Biochemist: I'd like to start with a glutamate. It sits on a helix of the target, and all three binding loops of a nanobody meet it. The target is a DUF2982 domain-containing protein from Photobacterium, and the sequence here may be one domain of it. The numbers we use run straight along each chain.
Target: MLLATRYFNTSTMSFTLTFMHCQFHSHYGGWTTTWHNIAHIDHATLGSQGWHSSLPWIGIRLKSYDHFIQTICPRVASRILLEQRILLVMALKHSDSPNYQLEDILFDDSPFITQNGEQLLGLQAMLANRMRYNRELLGFDFFIADDVLDRPINDFIGLLRRYKAAAA
Starting nanobody: QVQLVESGGGLVQAGGSLRLSCAASGITDEIAVMGWYRQAPGKERELVAGIQLLIGKTYYADSVKGRFTISRDNAKNTVYLQMNSLKPEDTAVYYCAARLIGSLEIAYWGQGTQVTVSS

Structure prediction before any mutation:
Amino acid sequence: MLLATRYFNTSTMSFTLTFMHCQFHSHYGGWTTTWHNIAHIDHATLGSQGWHSSLPWIGIRLKSYDHFIQTICPRVASRILLEQRILLVMALKHSDSPNYQLEDILFDDSPFITQNGEQLLGLQAMLANRMRYNRELLGFDFFIADDVLDRPINDFIGLLRRYKAAAA
Amino acid sequence: QVQLVESGGGLVQAGGSLRLSCAASGITDEIAVMGWYRQAPGKERELVAGIQLLIGKTYYADSVKGRFTISRDNAKNTVYLQMNSLKPEDTAVYYCAARLIGSLEIAYWGQGTQVTVSS
Repeated sequence: MLLATRYFNTSTMSFTLTFMHCQFHSHYGGWTTTWHNIAHIDHATLGSQGWHSSLPWIGIRLKSYDHFIQTICPRVASRILLEQRILLVMALKHSDSPNYQLEDILFDDSPFITQNGEQLLGLQAMLANRMRYNRELLGFDFFIADDVLDRPINDFIGLLRRYKAAAA
Repeated sequence: QVQLVESGGGLVQAGGSLRLSCAASGITDEIAVMGWYRQAPGKERELVAGIQLLIGKTYYADSVKGRFTISRDNAKNTVYLQMNSLKPEDTAVYYCAARLIGSLEIAYWGQGTQVTVSS
């Protein structure tokens, strides 16, 4: 059984990794997900046939959006929408299917129906919609910037994967 | 691997309609987008319509909006292009295309089906 351990990048941002949960903390609040709700953890890349670029982000793909969106602090959800928009913008500029107007998808708040059949509205719907666009174009729902980590990206990915593997 | 097989092309008079089908087979779980491109002789291949399988959102080239409709079978792995009010300038080889989750490029192309619109 892994002990709960807190990891700090600066005095204002940290992670708490327990045997059940991955939690992010910041001045604006945080988010939480269970390890069982994480489908995939990897280094984010801008992927195209013929070329690939590593991005300074960890990608997270979830199994279900319900708990994550229902429990994330609204200020953190807003900051994800703003700070991580550059990933969606870059993906759109390099996509073979550039039919999206950026303004139509960047803050798309159309009602969203979760896997459990719950309807999300407003900011929660906007985050859910963003996560689906991110998944389509980048393979992940949301991201963790390297500048909030206490170690190099690949070392932190290894740490997260070890906790996920131990959570059985 | 994914294989895409188009059908439904042919010859039609201007103002008429055709319905194209694209069946995907193989390892299809990771398909994010399916769509249609076309290429007329001497011209570059251009996007016609697409559908995001994860979100269900559709998109169209300006030249076909209001006339063409992309849809998919609820049983999955097949998309259709309903082409109404056809014009001679719609004459082209139409290709089905698929893009995978997390990829920015078309990963798979069909062999193409000819659509010819006569005056």

Structural biologist: That glutamate is E136. All the structures and binding effects we discuss are computed predictions; none has been measured. In the starting model, A32 and V33 from CDR1 rest against E136, Q52 from CDR2 hydrogen-bonds to it, and R99 from CDR3 forms a salt bridge with it. Further along CDR3, L104 sits among the target's L46, G47, A91, H94, S95 and L137.

Biochemist: The first design makes two changes, Y59R in CDR2 and G102T in CDR3. Y59 lies against the target's N99, and G102 pairs with E136 backbone to backbone. What happens?

Structural biologist: Computed binding goes down, so the starting design remains the parent. The model doesn't settle on a placement for either new side chain. Threonine may crowd a spot where glycine has no side chain, but with two changes together, neither can be blamed alone.

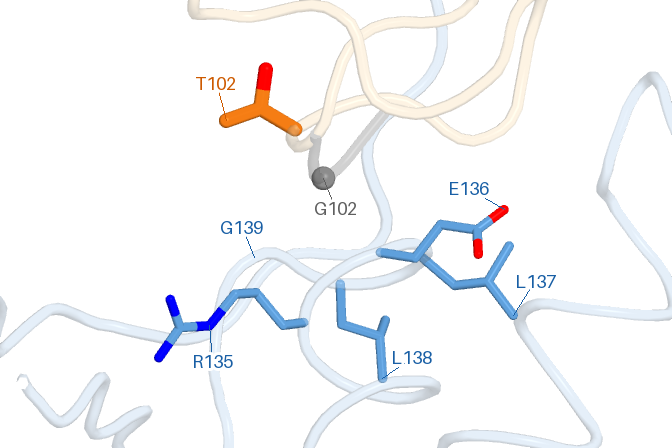
G102T, with the old residue in gray, the new one in orange and the target's R135, E136, L137, L138 and G139 in blue, laid onto the earlier design's pose. Only one of the repeated predictions is pictured each time, with dashes for its possible hydrogen bonds; the text goes by what most predictions agree on, which may be fewer bonds.

Biochemist: Next is I101L, a swap between two greasy side chains of equal size. I101 lies against the target's R135.

Structural biologist: This one is predicted to be harmless: binding is about the same, and the parent stays. L101 still covers R135, while the binder's L54 loses its contact with E136. The likely reason for so little effect is that size and greasiness are both kept.

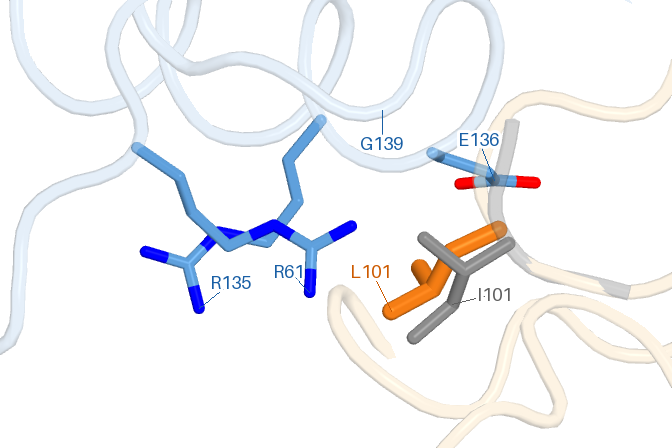
I101L beside the target's R61, R135, E136 and G139.

Biochemist: Now G102R alone, at the glycine whose backbone pairs with that of E136. Arginine brings a positive charge close to an acidic residue.

Structural biologist: Even so, the change is predicted to be harmful, and G102 stays in the parent. The arginine has no dependable modelled position. Its bulk probably costs more here than its charge can repay.

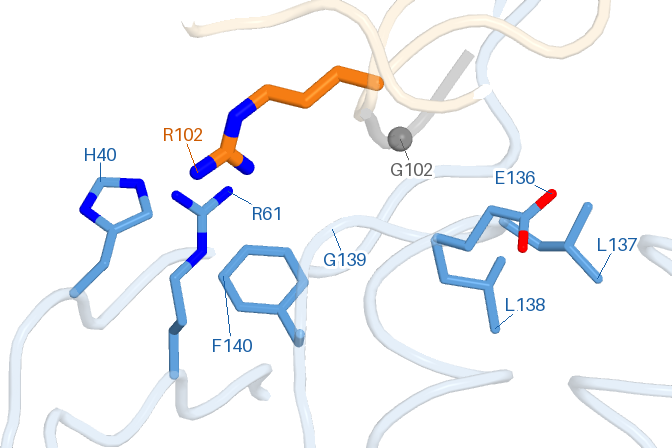
G102R near the target's H40, R61, E136, L137, L138, G139 and F140, laid onto the earlier design's pose.

Biochemist: L104T goes to the greasy end of CDR3. L104 packs against L46, G47, A91, H94, S95 and L137, and its backbone pairs with G47 and D96.

Structural biologist: Down goes the computed binding, and the parent keeps L104. No reliable contacts can be read for T104. Threonine is smaller and more polar than leucine, so it probably fills this largely nonpolar surface less well.

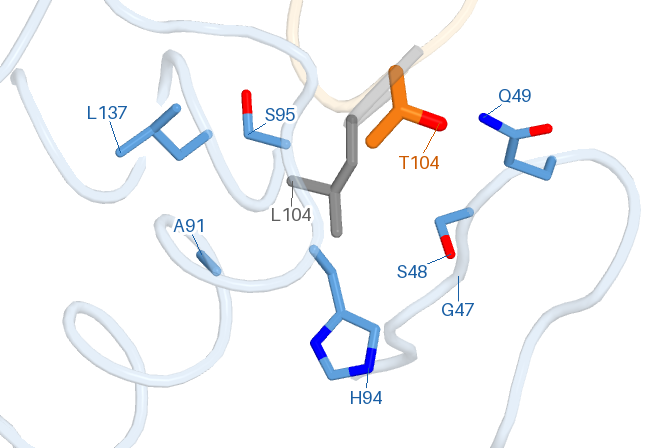
L104T among the target's G47, S48, Q49, A91, H94, S95 and L137.

Biochemist: Another design pairs L54K in CDR2 with A107I at the end of CDR3. L54 covers R135 and E136, while A107 only just reaches Q49.

Structural biologist: The pair is predicted to be harmful, and the parent is unchanged. Neither new residue is placed with confidence. Lysine would bring positive charge near R135, a plausible drawback, though A107I may share the blame.

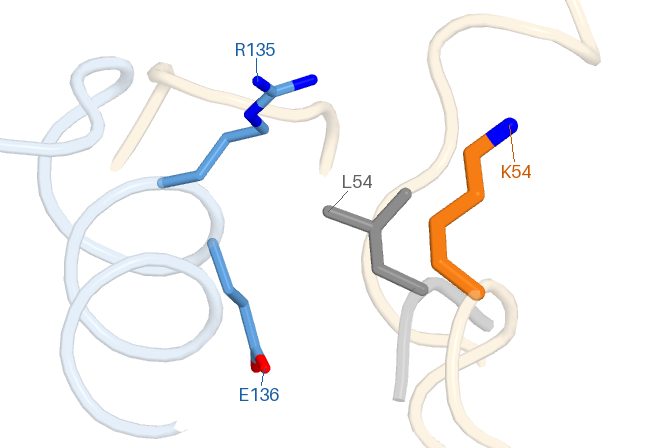
L54K beside the target's R135 and E136, laid onto the earlier design's pose.

Biochemist: The next pair is L100I and L104V, both in CDR3. L100 just grazes E136; L104 has the broad greasy contacts and backbone pairing we covered.

Structural biologist: Computed binding goes up, so both changes are carried into a new parent. I100 now rests on Q49. V104 keeps its backbone pairing with G47 and D96 and packs on G47, W51, A91, H94 and S95. Nearby, S103 gains contact with S48, and E105 with W51. Valine is about the size of threonine but nonpolar, which may be why it suits this patch. The two changes aren't separated, though, so they share the credit.

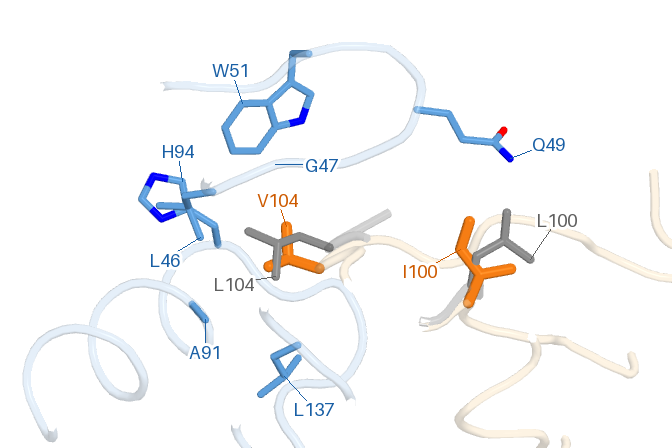
L104V and L100I with the target's L46, G47, Q49, W51, A91, H94 and L137.

Biochemist: From that parent, a design combines L54T and R99K. L54 now touches R132, R135 and E136, and R99 is modelled with a hydrogen bond to S97.

Structural biologist: The prediction drops sharply, and neither change is kept. Both new side chains lack a settled position. Threonine offers less greasy surface than leucine, and lysine keeps the charge but loses arginine's broader head. Either could matter, and the design can't say which.

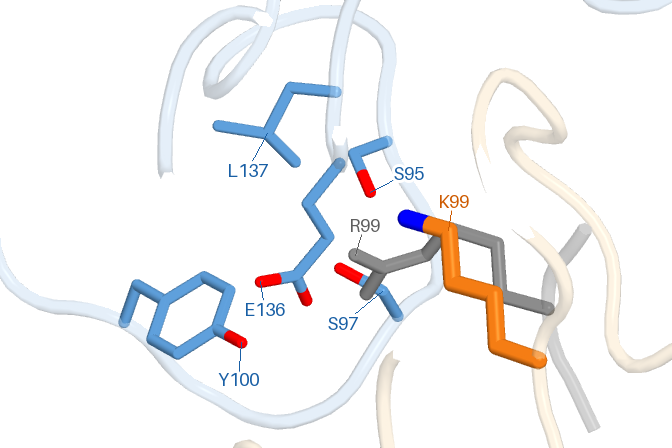
R99K near the target's S95, S97, Y100, E136 and L137.

Biochemist: G102Y returns to the glycine that pairs with the backbone of E136, this time with a large aromatic ring.

Structural biologist: It is predicted to be very harmful, so the glycine stays. The ring finds no trustworthy place in the model. Size again looks like the simplest explanation, since arginine fails here too despite its very different chemistry.

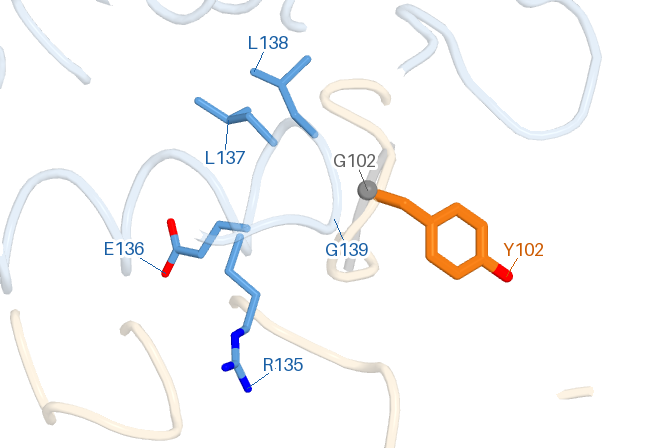
G102Y beside the target's R135, E136, L137, L138 and G139, laid onto the earlier design's pose.

Biochemist: K57N is in CDR2. In this parent, K57 forms a salt bridge with the target's D108 and a hydrogen bond with Y133.

Structural biologist: Computed binding falls a long way, and K57 is retained. The model gives no firm contacts for N57. Asparagine is shorter and uncharged, so it can't replace the salt bridge to D108, and that is the likely cost.

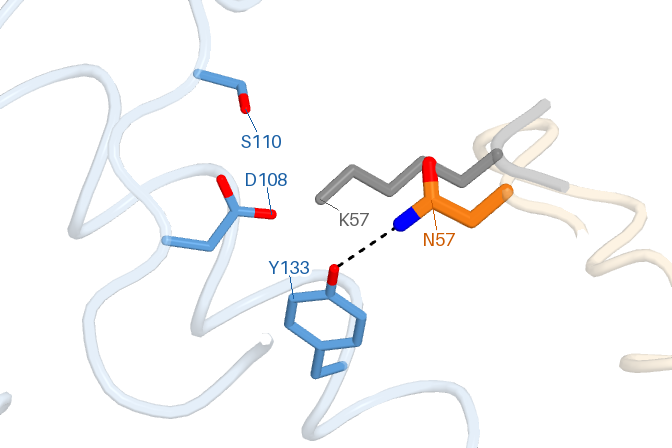
K57N with the target's D108, S110 and Y133.

Biochemist: In CDR1, A32I enlarges a small side chain that lies against E136.

Structural biologist: That is another large predicted loss, and the parent keeps A32. Where I32 would sit is unclear. The extra bulk is probably too much beside E136, although the contacts alone can't prove it.

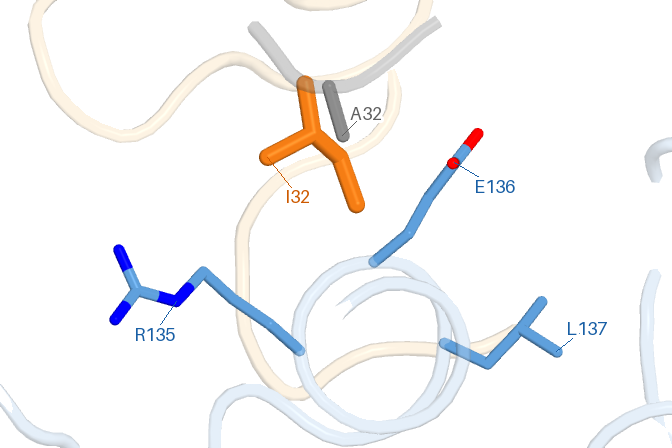
A32I near the target's R135, E136 and L137.

Biochemist: I100N and V104L come together, the second restoring the starting residue. I100 rests on Q49, while V104 packs on G47, W51, A91, H94 and S95 and pairs with the backbone of G47 and D96.

Structural biologist: Binding is predicted to weaken, so I100 and V104 both stay. Neither replacement is placed reliably. Asparagine gives up a greasy side chain, which may hurt, but the return to leucine is tested in the same design and can't be judged separately.

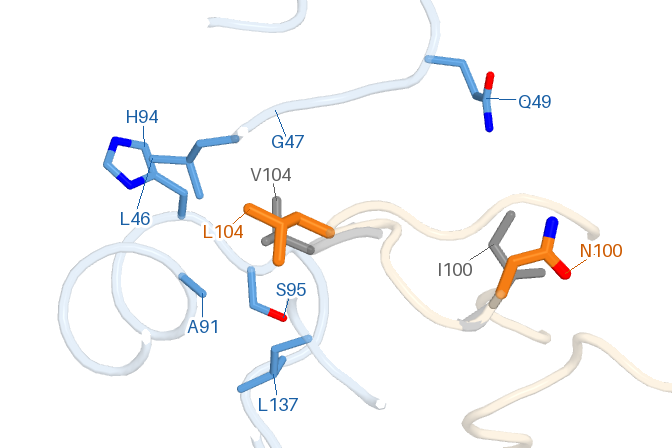
V104L and I100N with the target's L46, G47, Q49, A91, H94, S95 and L137.

Biochemist: Q52R changes a CDR2 residue that hydrogen-bonds to both Y100 and E136 and packs on Y100.

Structural biologist: Here the computed gain is large, and R52 joins the parent. It keeps the hydrogen bond to Y100, packs on Y100 and E136, and adds a salt bridge with E136. Putting a positive charge opposite an acid is the likely benefit. It comes even though K57 loses its hydrogen bond to Y133 and V104 loses its contact with W51.

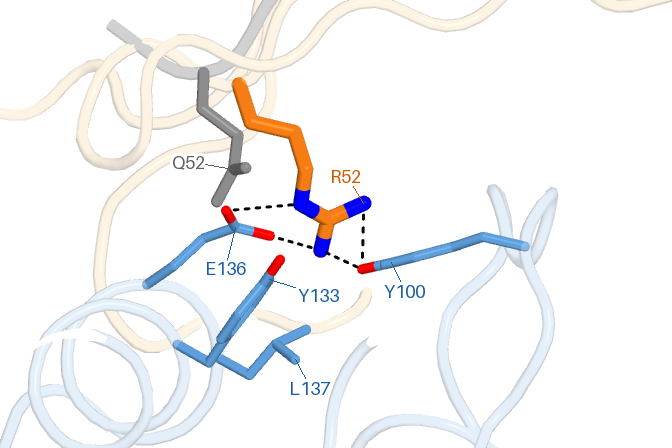
Q52R beside the target's Y100, Y133, E136 and L137.

Biochemist: Then R52Y asks whether an aromatic ring can do that arginine's job, with its salt bridge to E136 and its contacts with Y100.

Structural biologist: It is predicted to be far worse than the parent, which keeps R52. The model leaves Y52 without a clear position. Tyrosine has no positive charge to offer E136, which probably explains much of the loss.

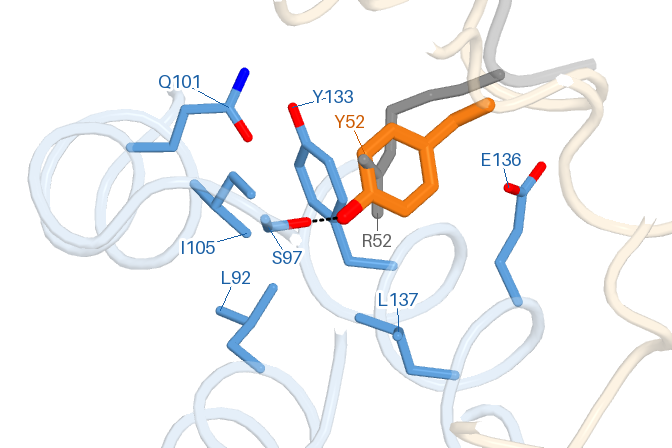
R52Y near the target's L92, S97, Q101, I105, Y133, E136 and L137.

Biochemist: E105V replaces an acid in CDR3. E105 hydrogen-bonds to S48 and W51 and packs on both.

Structural biologist: Despite those contacts, computed binding goes up, and V105 enters the parent. It now packs on D96. R52 also gains contact with Y133, and the backbone of V104 gains a hydrogen bond to S95. One likely reason is that the change removes a negative charge from the neighborhood of D96, which is itself acidic.

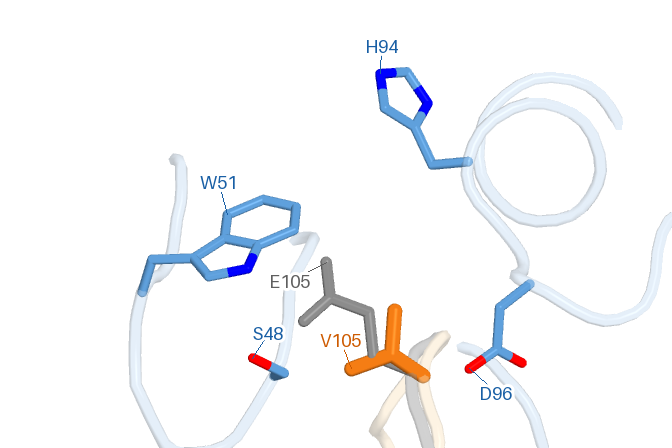
E105V with the target's S48, W51, H94 and D96.

Biochemist: S103G removes a small side chain that packs on S48.

Structural biologist: The predicted harm is large, and S103 stays. G103 only skims G47, S48, E136 and L137. R52 loses its contact with Y133, even as I55 reaches E136 and R99 hydrogen-bonds to S97. Glycine may loosen the loop, but the contacts don't account for so big a drop.

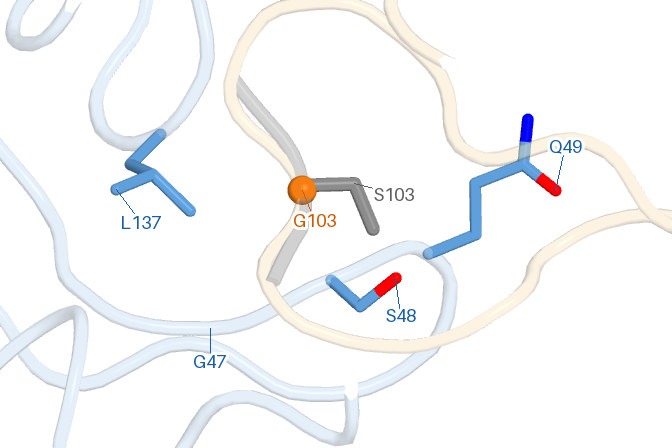
S103G beside the target's G47, S48, Q49 and L137.

Biochemist: Y59S tests the CDR2 tyrosine by itself. In this parent it packs on Y100.

Structural biologist: Computed binding goes down, and Y59 remains. S59 makes no lasting contact with the target. Serine is too small to replace the aromatic surface that tyrosine lays against Y100, which is probably the cost.

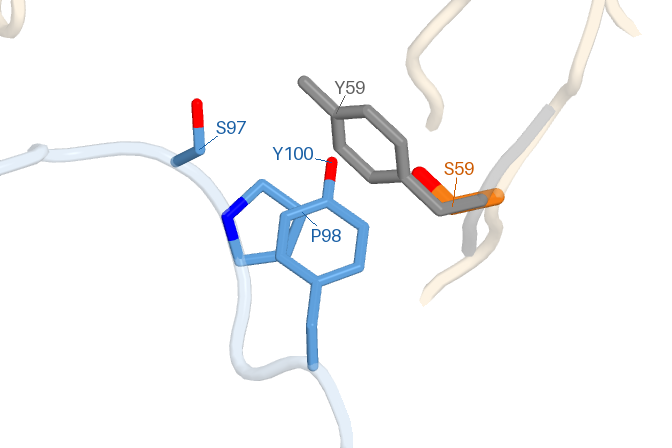
Y59S near the target's S97, P98 and Y100.

Biochemist: I106V trims a greasy side chain at the end of CDR3. I106 packs on D96, and its backbone hydrogen-bonds to the same residue.

Structural biologist: The trim is predicted to be harmless, with no real change in binding, so the parent stands. V106 loses the packing but keeps the backbone hydrogen bond, which may be the part that counts.

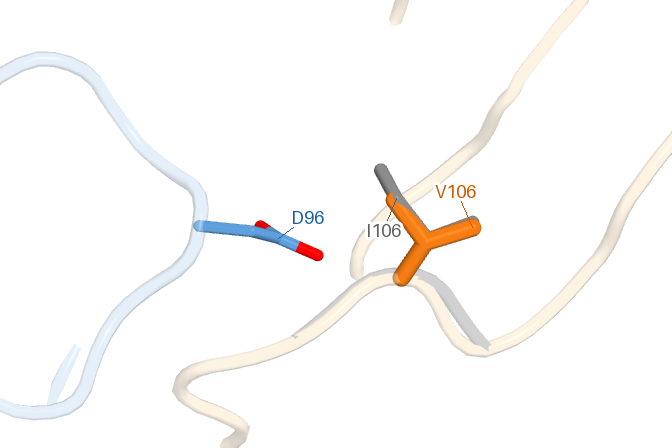
I106V beside the target's D96.

Biochemist: R52P and V104L are made together. R52 holds E136 by a salt bridge and also touches Y100 and Y133. V104 packs on G47, A91, H94 and S95, with backbone hydrogen bonds to G47, D96 and S95.

Structural biologist: The pair is predicted to be harmful, and neither change is kept. L104 gains contact with L46 and L137 but loses its backbone pairing with G47. P52 hardly meets Y100 or E136, and K57 loses its links to D108 and S110. Proline can't supply arginine's charge, a likely part of the loss, but the share due to V104L is unknown.

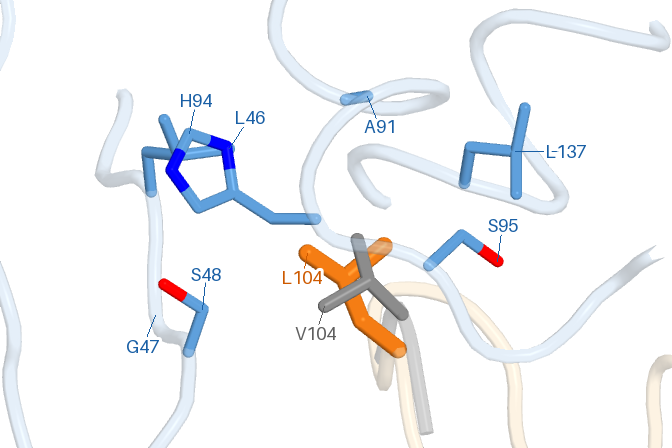
V104L among the target's L46, G47, S48, A91, H94, S95 and L137.

Biochemist: So which design ends up as the overall best?

Structural biologist: The parent we have just been using, which carries L100I, L104V, Q52R and E105V. Its predicted binding is far better than the starting design's, and its modelled interface is confident.
Final nanobody: QVQLVESGGGLVQAGGSLRLSCAASGITDEIAVMGWYRQAPGKERELVAGIRLLIGKTYYADSVKGRFTISRDNAKNTVYLQMNSLKPEDTAVYYCAARIIGSVVIAYWGQGTQVTVSS

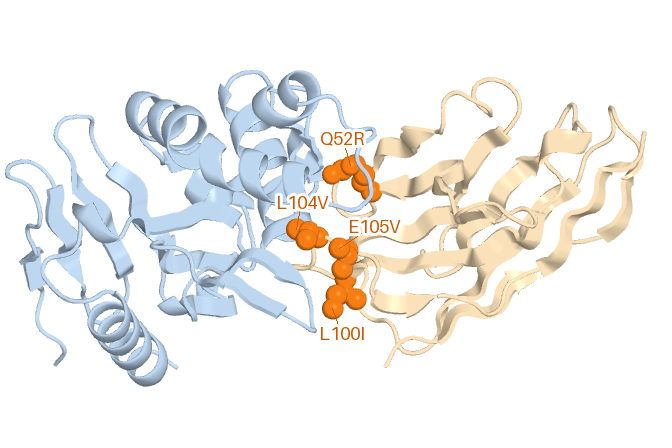
The whole final complex, with the target in pale blue, the binder in pale orange and the side chains that differ from the start as orange spheres.

Biochemist: What does this target want from a binder, then?

Structural biologist: Around E136, the predictions favor positive charge at position 52: arginine beats glutamine, and tyrosine does far worse. They also favor very little bulk at two neighbors. Position 102 wants glycine, since arginine and tyrosine each fail alone, and position 32 does better with alanine than isoleucine. Lysine at 57 suits acidic D108, and asparagine is a poor substitute.

Biochemist: And the greasier parts?

Structural biologist: Position 104 favors a nonpolar side chain over threonine. Valine is in the best design, but no design compares it with leucine alone. Near D96, valine at 105 is preferred to glutamate, and position 106 accepts isoleucine or valine. Position 101 takes isoleucine or leucine equally well against R135. Tyrosine at 59 should keep its ring near Y100, and serine at 103 shouldn't become glycine.

Biochemist: Where should a reader stay cautious?

Structural biologist: At 54, 99 and 100. Leucine, arginine and isoleucine are the residues to keep there for now, but their replacements were only tried alongside other changes. In short, the predictions favor giving E136 a positive partner without crowding it, keeping the 104 patch nonpolar, and avoiding an acid at 105. Whether any of these designs really binds is still unknown.